The target is a probable inosine/xanthosine triphosphatase from Saccharolobus islandicus. Its binding site brings loops together with parts of neighbouring helices and strands, and the binder is a helical minibinder of 94 residues.

Target sequence: MVTIALGSKNPVKINATKEALDVLKLNWDLIGIEVDSGVDKQPFCDQTYVGARNRALNVIRVTNADIGLGIEGGVCNVYGKFIANAVVYVITKEGLENFAISSSFTLPSSMVSLILQGKELGEASDIIFKTNNSKTKEGAIGLLTNNVINRKMLYVQPIVLALYPIYNTMINNTPF

Starting binder sequence: SAEEERRASERFLREVVRLAELDPEADRLARDVRRAFREAGDRNQNPVYRALYRLNKHLRELMDDPDADDEIKATAEEIKALNLAVIDFLLRRQ

Here is the predicted structure of the unmutated complex.
């Protein structure tokens, strides 16, 4: 039985991982453990990648799972606009590493101002939309899109993409 | 105006010097902001944005800390207000 450990206890990330495994028809044991990301609570740009990798490394070390998975959300100014997205990082105990990046979406300037004033994206969106705890629910993407796309949907695709070197039988013996 | 911007810069520098004597971490973070402004290119201002986030987060923590000295809290509040003007300027120029 393959064990996959997610470096988070966030229920949205756990449920997205379960959905990804379900659509891939992978019968792996999933456990979620909160671990240190080693980056700011609101990562910017490359720090989002660093945080996701640290979560994958830390969770596989403390659980002895076959696969460590890290998911980190962050923001970055790209082409003169602030975007949000997430990085998914996978590490196996054999040393295979891969990652994927979610869809990106632009942020309104009011949210960006609050983030630069020291707030996380979830806090900023809660202020603008007068909601609570969106980080564990709809997220900024859900609030911005009237829940047509939510945080779970944002994570499922990059999880599937990050895992392909493990599950794709045509290439899973090819070094990366 | 240019005169108003120069006066704001001078006030920022004075408050940062005062805070440096009171809280070394805030001083380090403020120096990071200044360095980011000097080194960031026109096409990539992300080091500035990250430095502002980190400084302002720390200033909020100081203002919210029940054990922090009143002078530290007052100085942090002044610097945070000055940083808001900087943020407003940066976002309008995008």
């Amino acid at each position: 039985m393959v064990t996959i450990a997610l470096g988070s206890k966030n229920p949205v990330k756990i449920n997205a991982t379960k959905e990804a495994l379900d659509v891939l028809k992978l019968n792996w044991d999933l456990i979620g453990i909160e671990v240190d990301s080693g980056v700011d609570k609101q990562p910017f740009c490359d720090q989002t990648y660093v945080g996701a990798r640290n979560r994958a490394l830390n969770v596989i070390r403390v659980t002895n799972a076959d696969i460590g998975l890290g998911i980190e959300g962050g923001v970055c100014n790209v082409y003169g606009k602030f975007i949000a997205n997430a990085v998914v990082y996978v590490i196996t105990k054999e040393g295979l590493e891969n990652f994927a990046i979610s869809s990106s979406f632009t942020l309104p300037s009011s949210m960006v101002s609050l983030i630069l004033q020291g707030k996380e994206l979830g806090e900023a969106s809660d202020i603008i939309f007068k909601t609570n705890n969106s980080k564990t629910k709809e997220g900024a993407i859900g609030l911005l899109t009237n829940n047509v796309i939510n945080r779970k949907m944002l994570y499922v695709q990059p999880i599937v993409l990050a895992l392909y070197p493990i599950y794709n039988t045509m290439i899973n013996n090819t070094p990366f | 105006s240019a005169e108003e911007e120069r006066r704001a810069s001078e006030r920022f520098l004075r408050e940062v010097v005062r805070l440096a004597e009171l809280d070394p971490e805030a001083d380090r973070l403020a120096r990071d902001v200044r360095r980011a402004f000097r080194e960031a290119g026109d096409r990539n201002q992300n080091p500035v944005y990250r430095a502002l986030y980190r400084l302002n987060k720390h200033l909020r923590e100081l203002m919210d800390d029940p054990d922090a000295d009143d002078e530290i809290k007052a100085t942090a509040e002044e610097i945070k207000a000055l940083n808001l003007a900087v943020i407003d300027f940066l976002l309008r120029r995008q």

The site spans three stretches of the target: D40 to Q47, C76 to F82, and S109 to E123. Binder helix 3 reaches all three, while helix 4 lies against the last. All structures and outcomes here are predicted rather than measured. Each mutant is built on and compared with the reference, the best design so far, which is initially the starting binder.

## Mutant 1: R34→L + D69→S

The R34→L + D69→S mutant is predicted to be slightly beneficial. Binder position 34, in helix 2, and position 69, in a loop, make no lasting contact with the target before or after losing their charges, so the contacts do not explain the gain. Both mutations enter the reference.

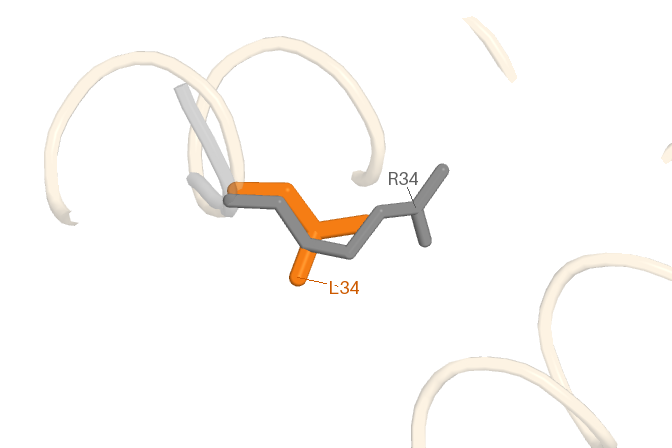
R34→L, with the old side chain gray and the new one orange; target residues, otherwise blue, are too distant to appear. The close-ups each come from a single predicted structure, whose polar contacts are dashed; the text follows the consensus of the predictions, so the two can differ.

## Mutant 2: M63→Q + A85→E

For M63→Q + A85→E, the model expects binding to hold. These positions in binder helices 3 and 4 become more polar without engaging the target. Binder R50 loses its packing against target Q47 at no evident cost, and the reference stays unchanged.

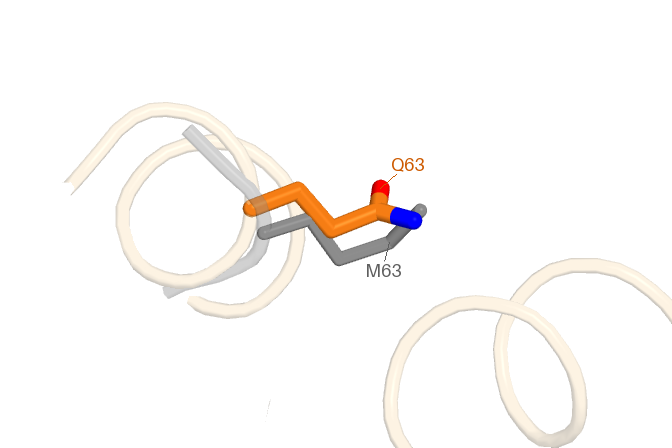
M63→Q, with no target residue near enough to draw.

## Mutant 3: E21→R + A85→E

The model estimates that E21→R + A85→E boosts binding. Neither the reversed charge in binder helix 1 nor the new glutamate in helix 4 makes a steady target contact that would explain this. The earlier neutral result with A85→E points toward E21→R, but does not isolate it. Both are carried forward.

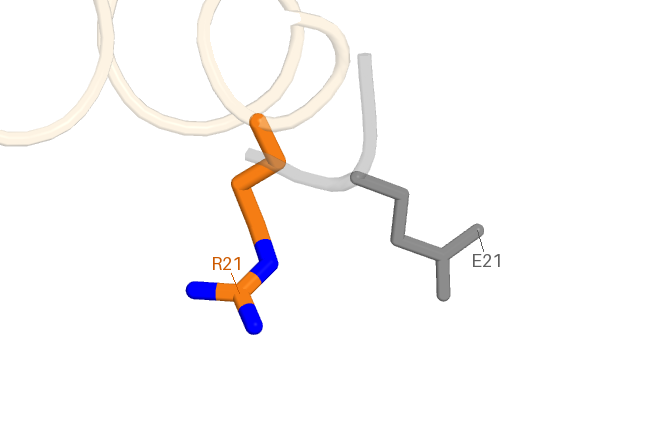
E21→R, with the old binder laid onto the new pose and no target residue within drawing range.

## Mutant 4: L84→Q + Q94→T

On this target, L84→Q + Q94→T is predicted to be a wash. Binder L84 rests against target Q117, whereas glutamine hydrogen-bonds to it and to target S113. The shorter T94 gives up packing against target F82, and binder I87 loses contact with target S113 and Q117. New hydrogen bonds may offset the lost packing; neither mutation is kept.

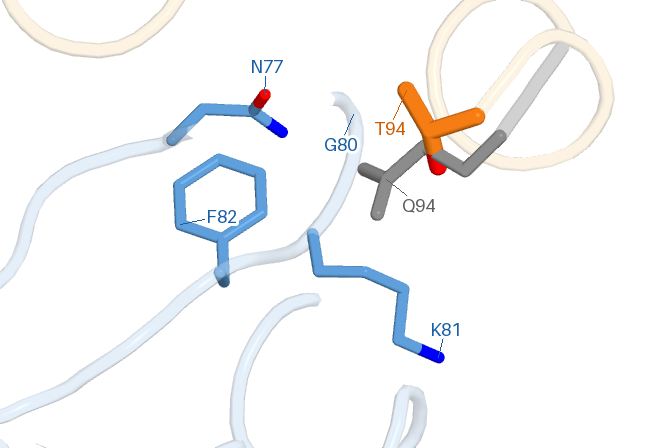
Q94→T beside target N77, G80, K81 and F82.

## Mutant 5: N46→L + R60→K

The predicted effect of N46→L + R60→K is inconsequential. Leucine cannot make binder N46's hydrogen bond to the target N77 backbone, but lies against target F44 and C45. Lysine loses binder R60's bond to the target G118 backbone and its salt bridge to target E123. These polar links appear dispensable in this combination, and the reference stands.

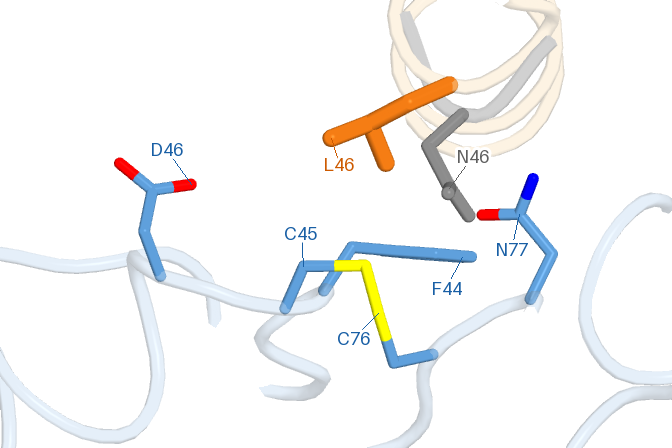
N46→L with target F44, C45, D46, C76 and N77.

## Mutant 6: Y49→I + R60→N

With Y49→I + R60→N, binding is expected to fall sharply. Binder I49 touches the same target residues as the tyrosine (F44, N77, F82 and L116), but a smaller, branched side chain may fill this partly aromatic patch less well. Binder N60 trades the arginine's contacts for a hydrogen bond to the target Q117 backbone, and binder Y53 loses its bond to the target Q42 backbone. Either mutation could be responsible, and both are dropped.

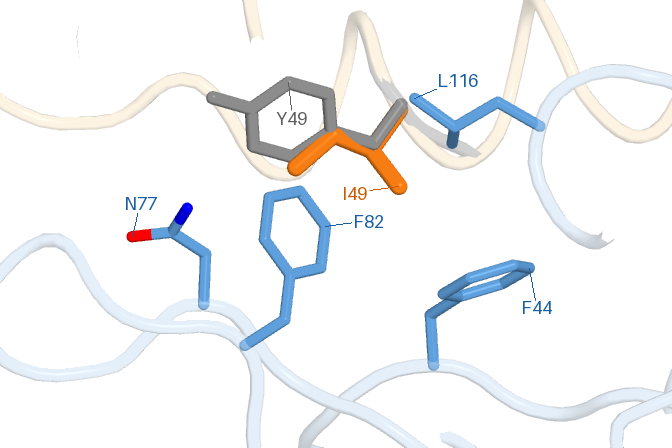
Y49→I among target F44, N77, F82 and L116.

## Mutant 7: E39→R + E61→D

By the model's estimate, E39→R + E61→D leaves binding about the same. One mutation reverses a charge in binder helix 2 and the other shortens an acid in helix 3, both without stable target contact. Neither is retained.

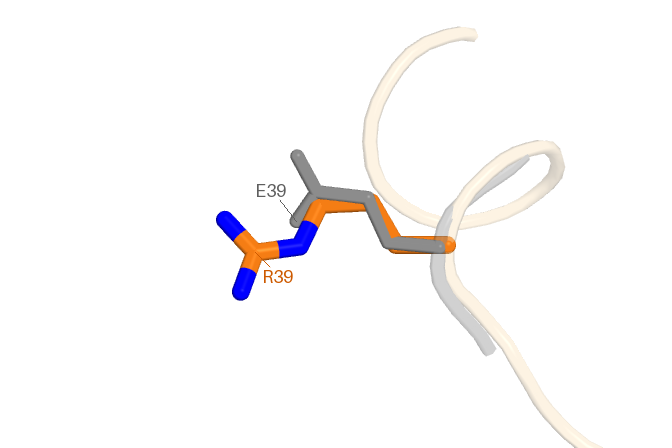
E39→R, too far from the target for any of its residues to be shown.

## Mutant 8: N46→Q + R50→E

N46→Q + R50→E gives a slight predicted impairment. Binder Q46 preserves the hydrogen bond to the target N77 backbone. Binder E50 still touches target F44 but cannot form the arginine's salt bridge with target D40. Binder K57 pairs with that aspartate instead, which may soften the loss. The reference is unchanged.

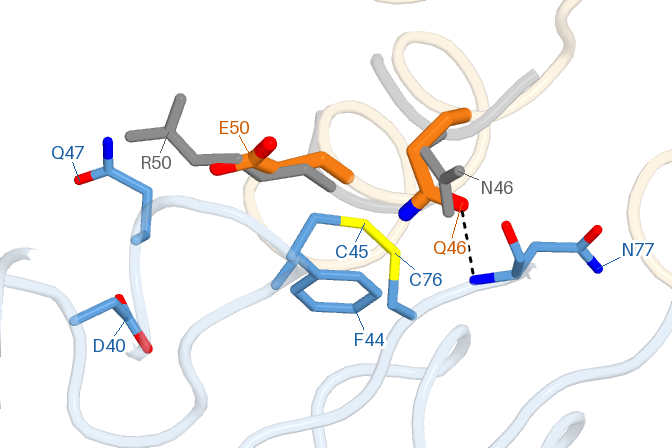
N46→Q + R50→E with target D40, F44, C45, Q47, C76 and N77.

## Mutant 9: R43→G + D64→A

The model rates R43→G + D64→A as slightly beneficial. Neither binder position has a persistent target contact in either form. Glycine can ease a loop turn and alanine favors a helix more than aspartate does, so the gain might arise in the binder's own fold. Both mutations join the reference.

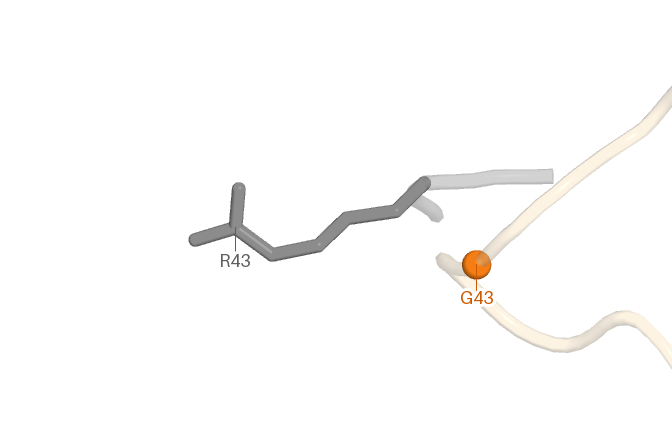
R43→G, with no target residue close enough to appear.

## Mutant 10: Y53→T + I87→Q

For Y53→T + I87→Q, the model expects a large fall in binding. Binder Y53 spans target D40, Q42, F44 and G118; threonine keeps only F44 from that set, adding a hydrogen bond to the target I115 backbone. Binder Q87 still touches target L116 and bonds to target S113, but binder L91 loses target V112 and S113. Reduced packing on both helices is a plausible cause, and the pair is discarded.

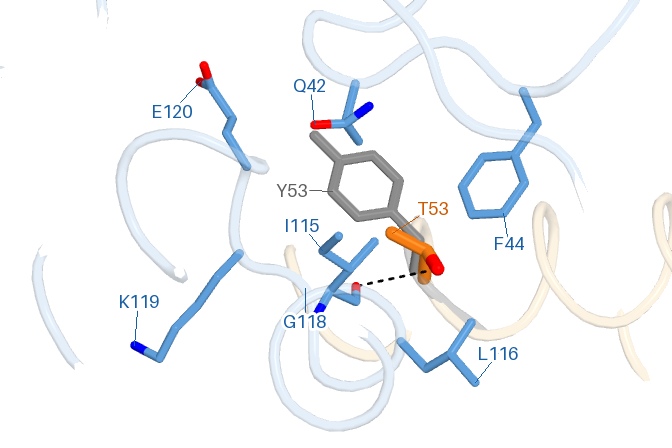
Y53→T with target Q42, F44, I115, L116, G118, K119 and E120.

## Mutant 11: N46→S + Y49→I

The model estimates that N46→S + Y49→I greatly diminishes binding. It cannot place this mutant reliably on the target, so no new contacts can be described. In the reference, the two binder residues together cover target F44, C45, N77, F82 and L116. A second large loss involving Y49→I casts suspicion on that mutation, although N46→S may contribute. Neither is kept.

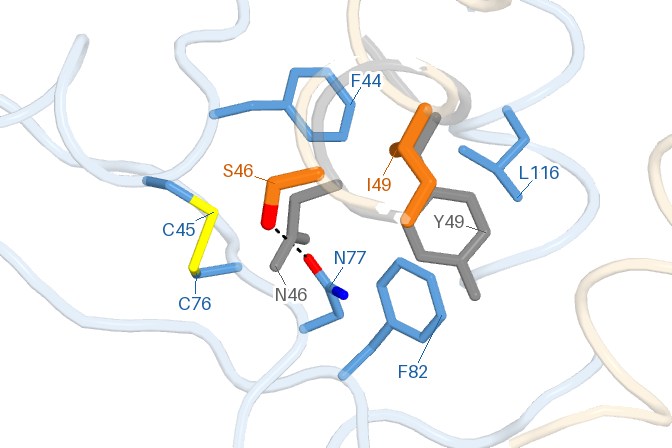
N46→S + Y49→I with target F44, C45, C76, N77, F82 and L116.

## Mutant 12: R60→N + L84→D

The prediction for R60→N + L84→D is a probable wash. Binder N60 again loses the salt bridge to target E123 and bonds to the backbone of target Q117, a residue that binder D84 only grazes. Tolerance of R60→N here strengthens the inference that Y49→I drives the loss in mutant 6. The reference stands.

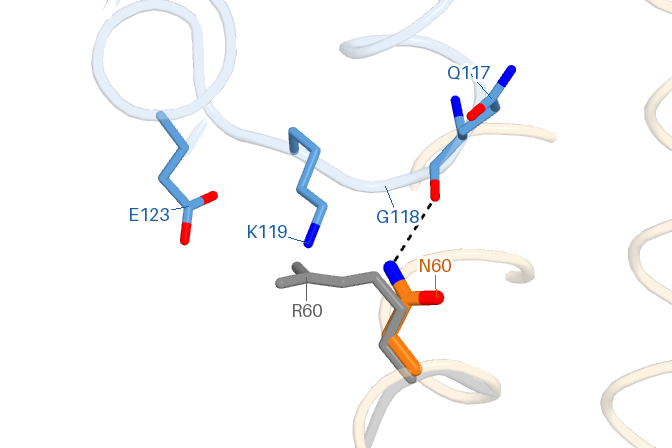
R60→N beside target Q117, G118, K119 and E123.

## Mutant 13: Y53→D + N56→H

Y53→D + N56→H is predicted to be strongly detrimental. Binder H56 preserves the asparagine's bond to the target L116 backbone and its packing against target Q117. Binder D53, however, lacks the ring and puts a negative charge beside target D40, which also loses its salt bridge to binder R50. Lost packing and repulsion make position 53 the likelier cause. Both mutations are rejected.

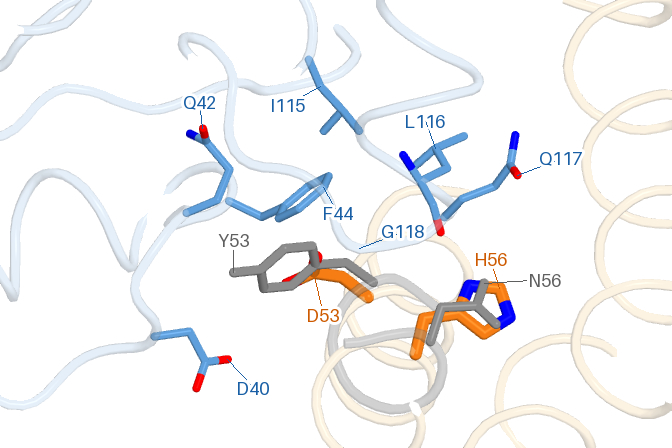
Y53→D + N56→H with target D40, Q42, F44, I115, L116, Q117 and G118.

## Mutant 14: N46→T + K57→Y

With N46→T + K57→Y, binding is expected to hold. Binder T46 still meets target C45 and hydrogen-bonds to target N77, much as asparagine does. Binder K57 only brushes target G118, while tyrosine reaches target K41 with a hydrogen bond. There is no net benefit, so the pair is set aside.

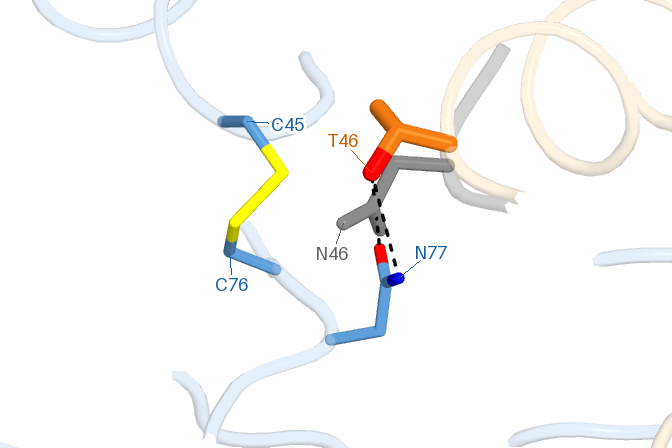
N46→T next to target C45, C76 and N77.

## Mutant 15: R50→Y + Q94→L

The model estimates little change in binding from R50→Y + Q94→L. Binder Y50 keeps the packing against target F44 and Q47 and hydrogen-bonds to the latter. Target D40 loses its salt bridges to binder R50 and R54 but gains one with binder K57. Binder L94 exchanges a hydrogen bond to target N77 for packing against target G80 and F82. These trades seem to balance, and neither mutation is adopted.

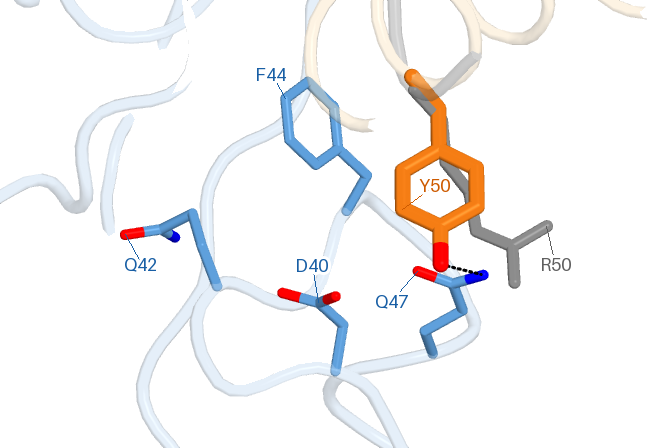
R50→Y with target D40, Q42, F44 and Q47.

## Mutant 16: R50→E + L52→I

R50→E + L52→I comes out as a predicted wash. Binder position 52 only skims target L116 with either side chain. Binder E50 retains contact with target F44, while binder K57 again takes over the pairing with target D40, possibly compensating. Mutant 8's slight loss therefore cannot simply be assigned to R50→E. The reference is retained.

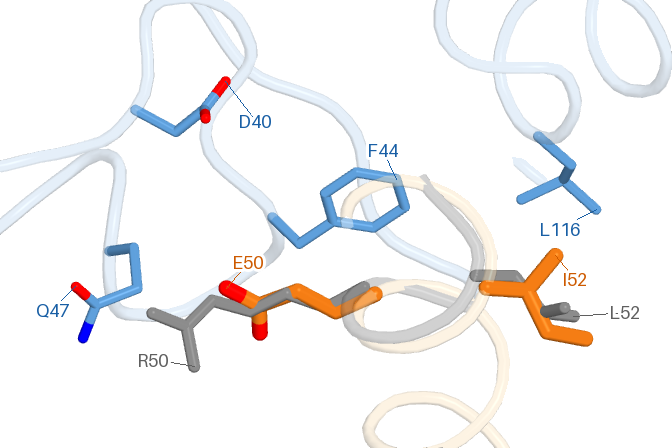
R50→E + L52→I with target D40, F44, Q47 and L116.

## What the predictions favor

The best design overall is mutant 9, which carries E21→R + R34→L + R43→G + D64→A + D69→S + A85→E. It ranks far above the starting binder, and its interface is predicted with confidence.

Final binder sequence: SAEEERRASERFLREVVRLARLDPEADRLARDVLRAFREAGDGNQNPVYRALYRLNKHLRELMADPDASDEIKATAEEIKALNLEVIDFLLRRQ

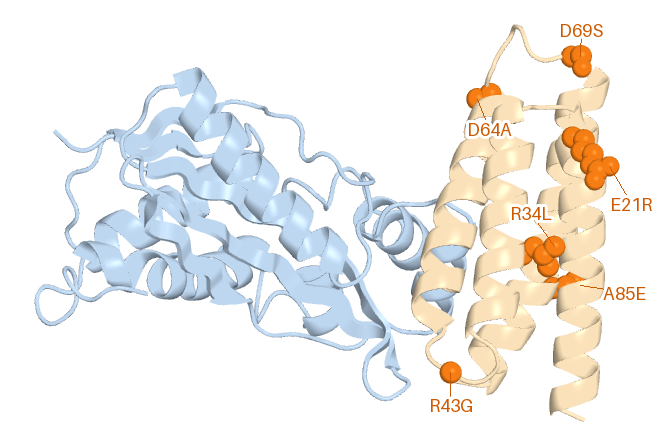
The final complex, with the target pale blue, the binder pale orange and side chains that differ from the start as orange spheres.

All retained mutations lie outside the steady contacts, so positions away from the interface deserve attention, although the reason for their benefit is unresolved.

At the interface, the predictions chiefly favor two tyrosines on binder helix 3: Y49 against target F44, N77, F82 and L116, and Y53 across target D40, Q42, F44 and G118. Every mutant replacing either fares far worse, though each also carries a second mutation. Nonpolar binder I87 and L91 add packing along target V112 to Q117, and binder N56 supplies a hydrogen bond to the target backbone; their individual importance is untested.

Binder positions 46, 50, 57, 60, 84 and 94 accept varied side chains. Target D40 keeps a basic partner whenever binder R50 is replaced, which suggests leaving one within reach. Above all, the predictions favor keeping large aromatic rings at binder positions 49 and 53, avoiding smaller branched residues at either and an acid at 53, beside target D40.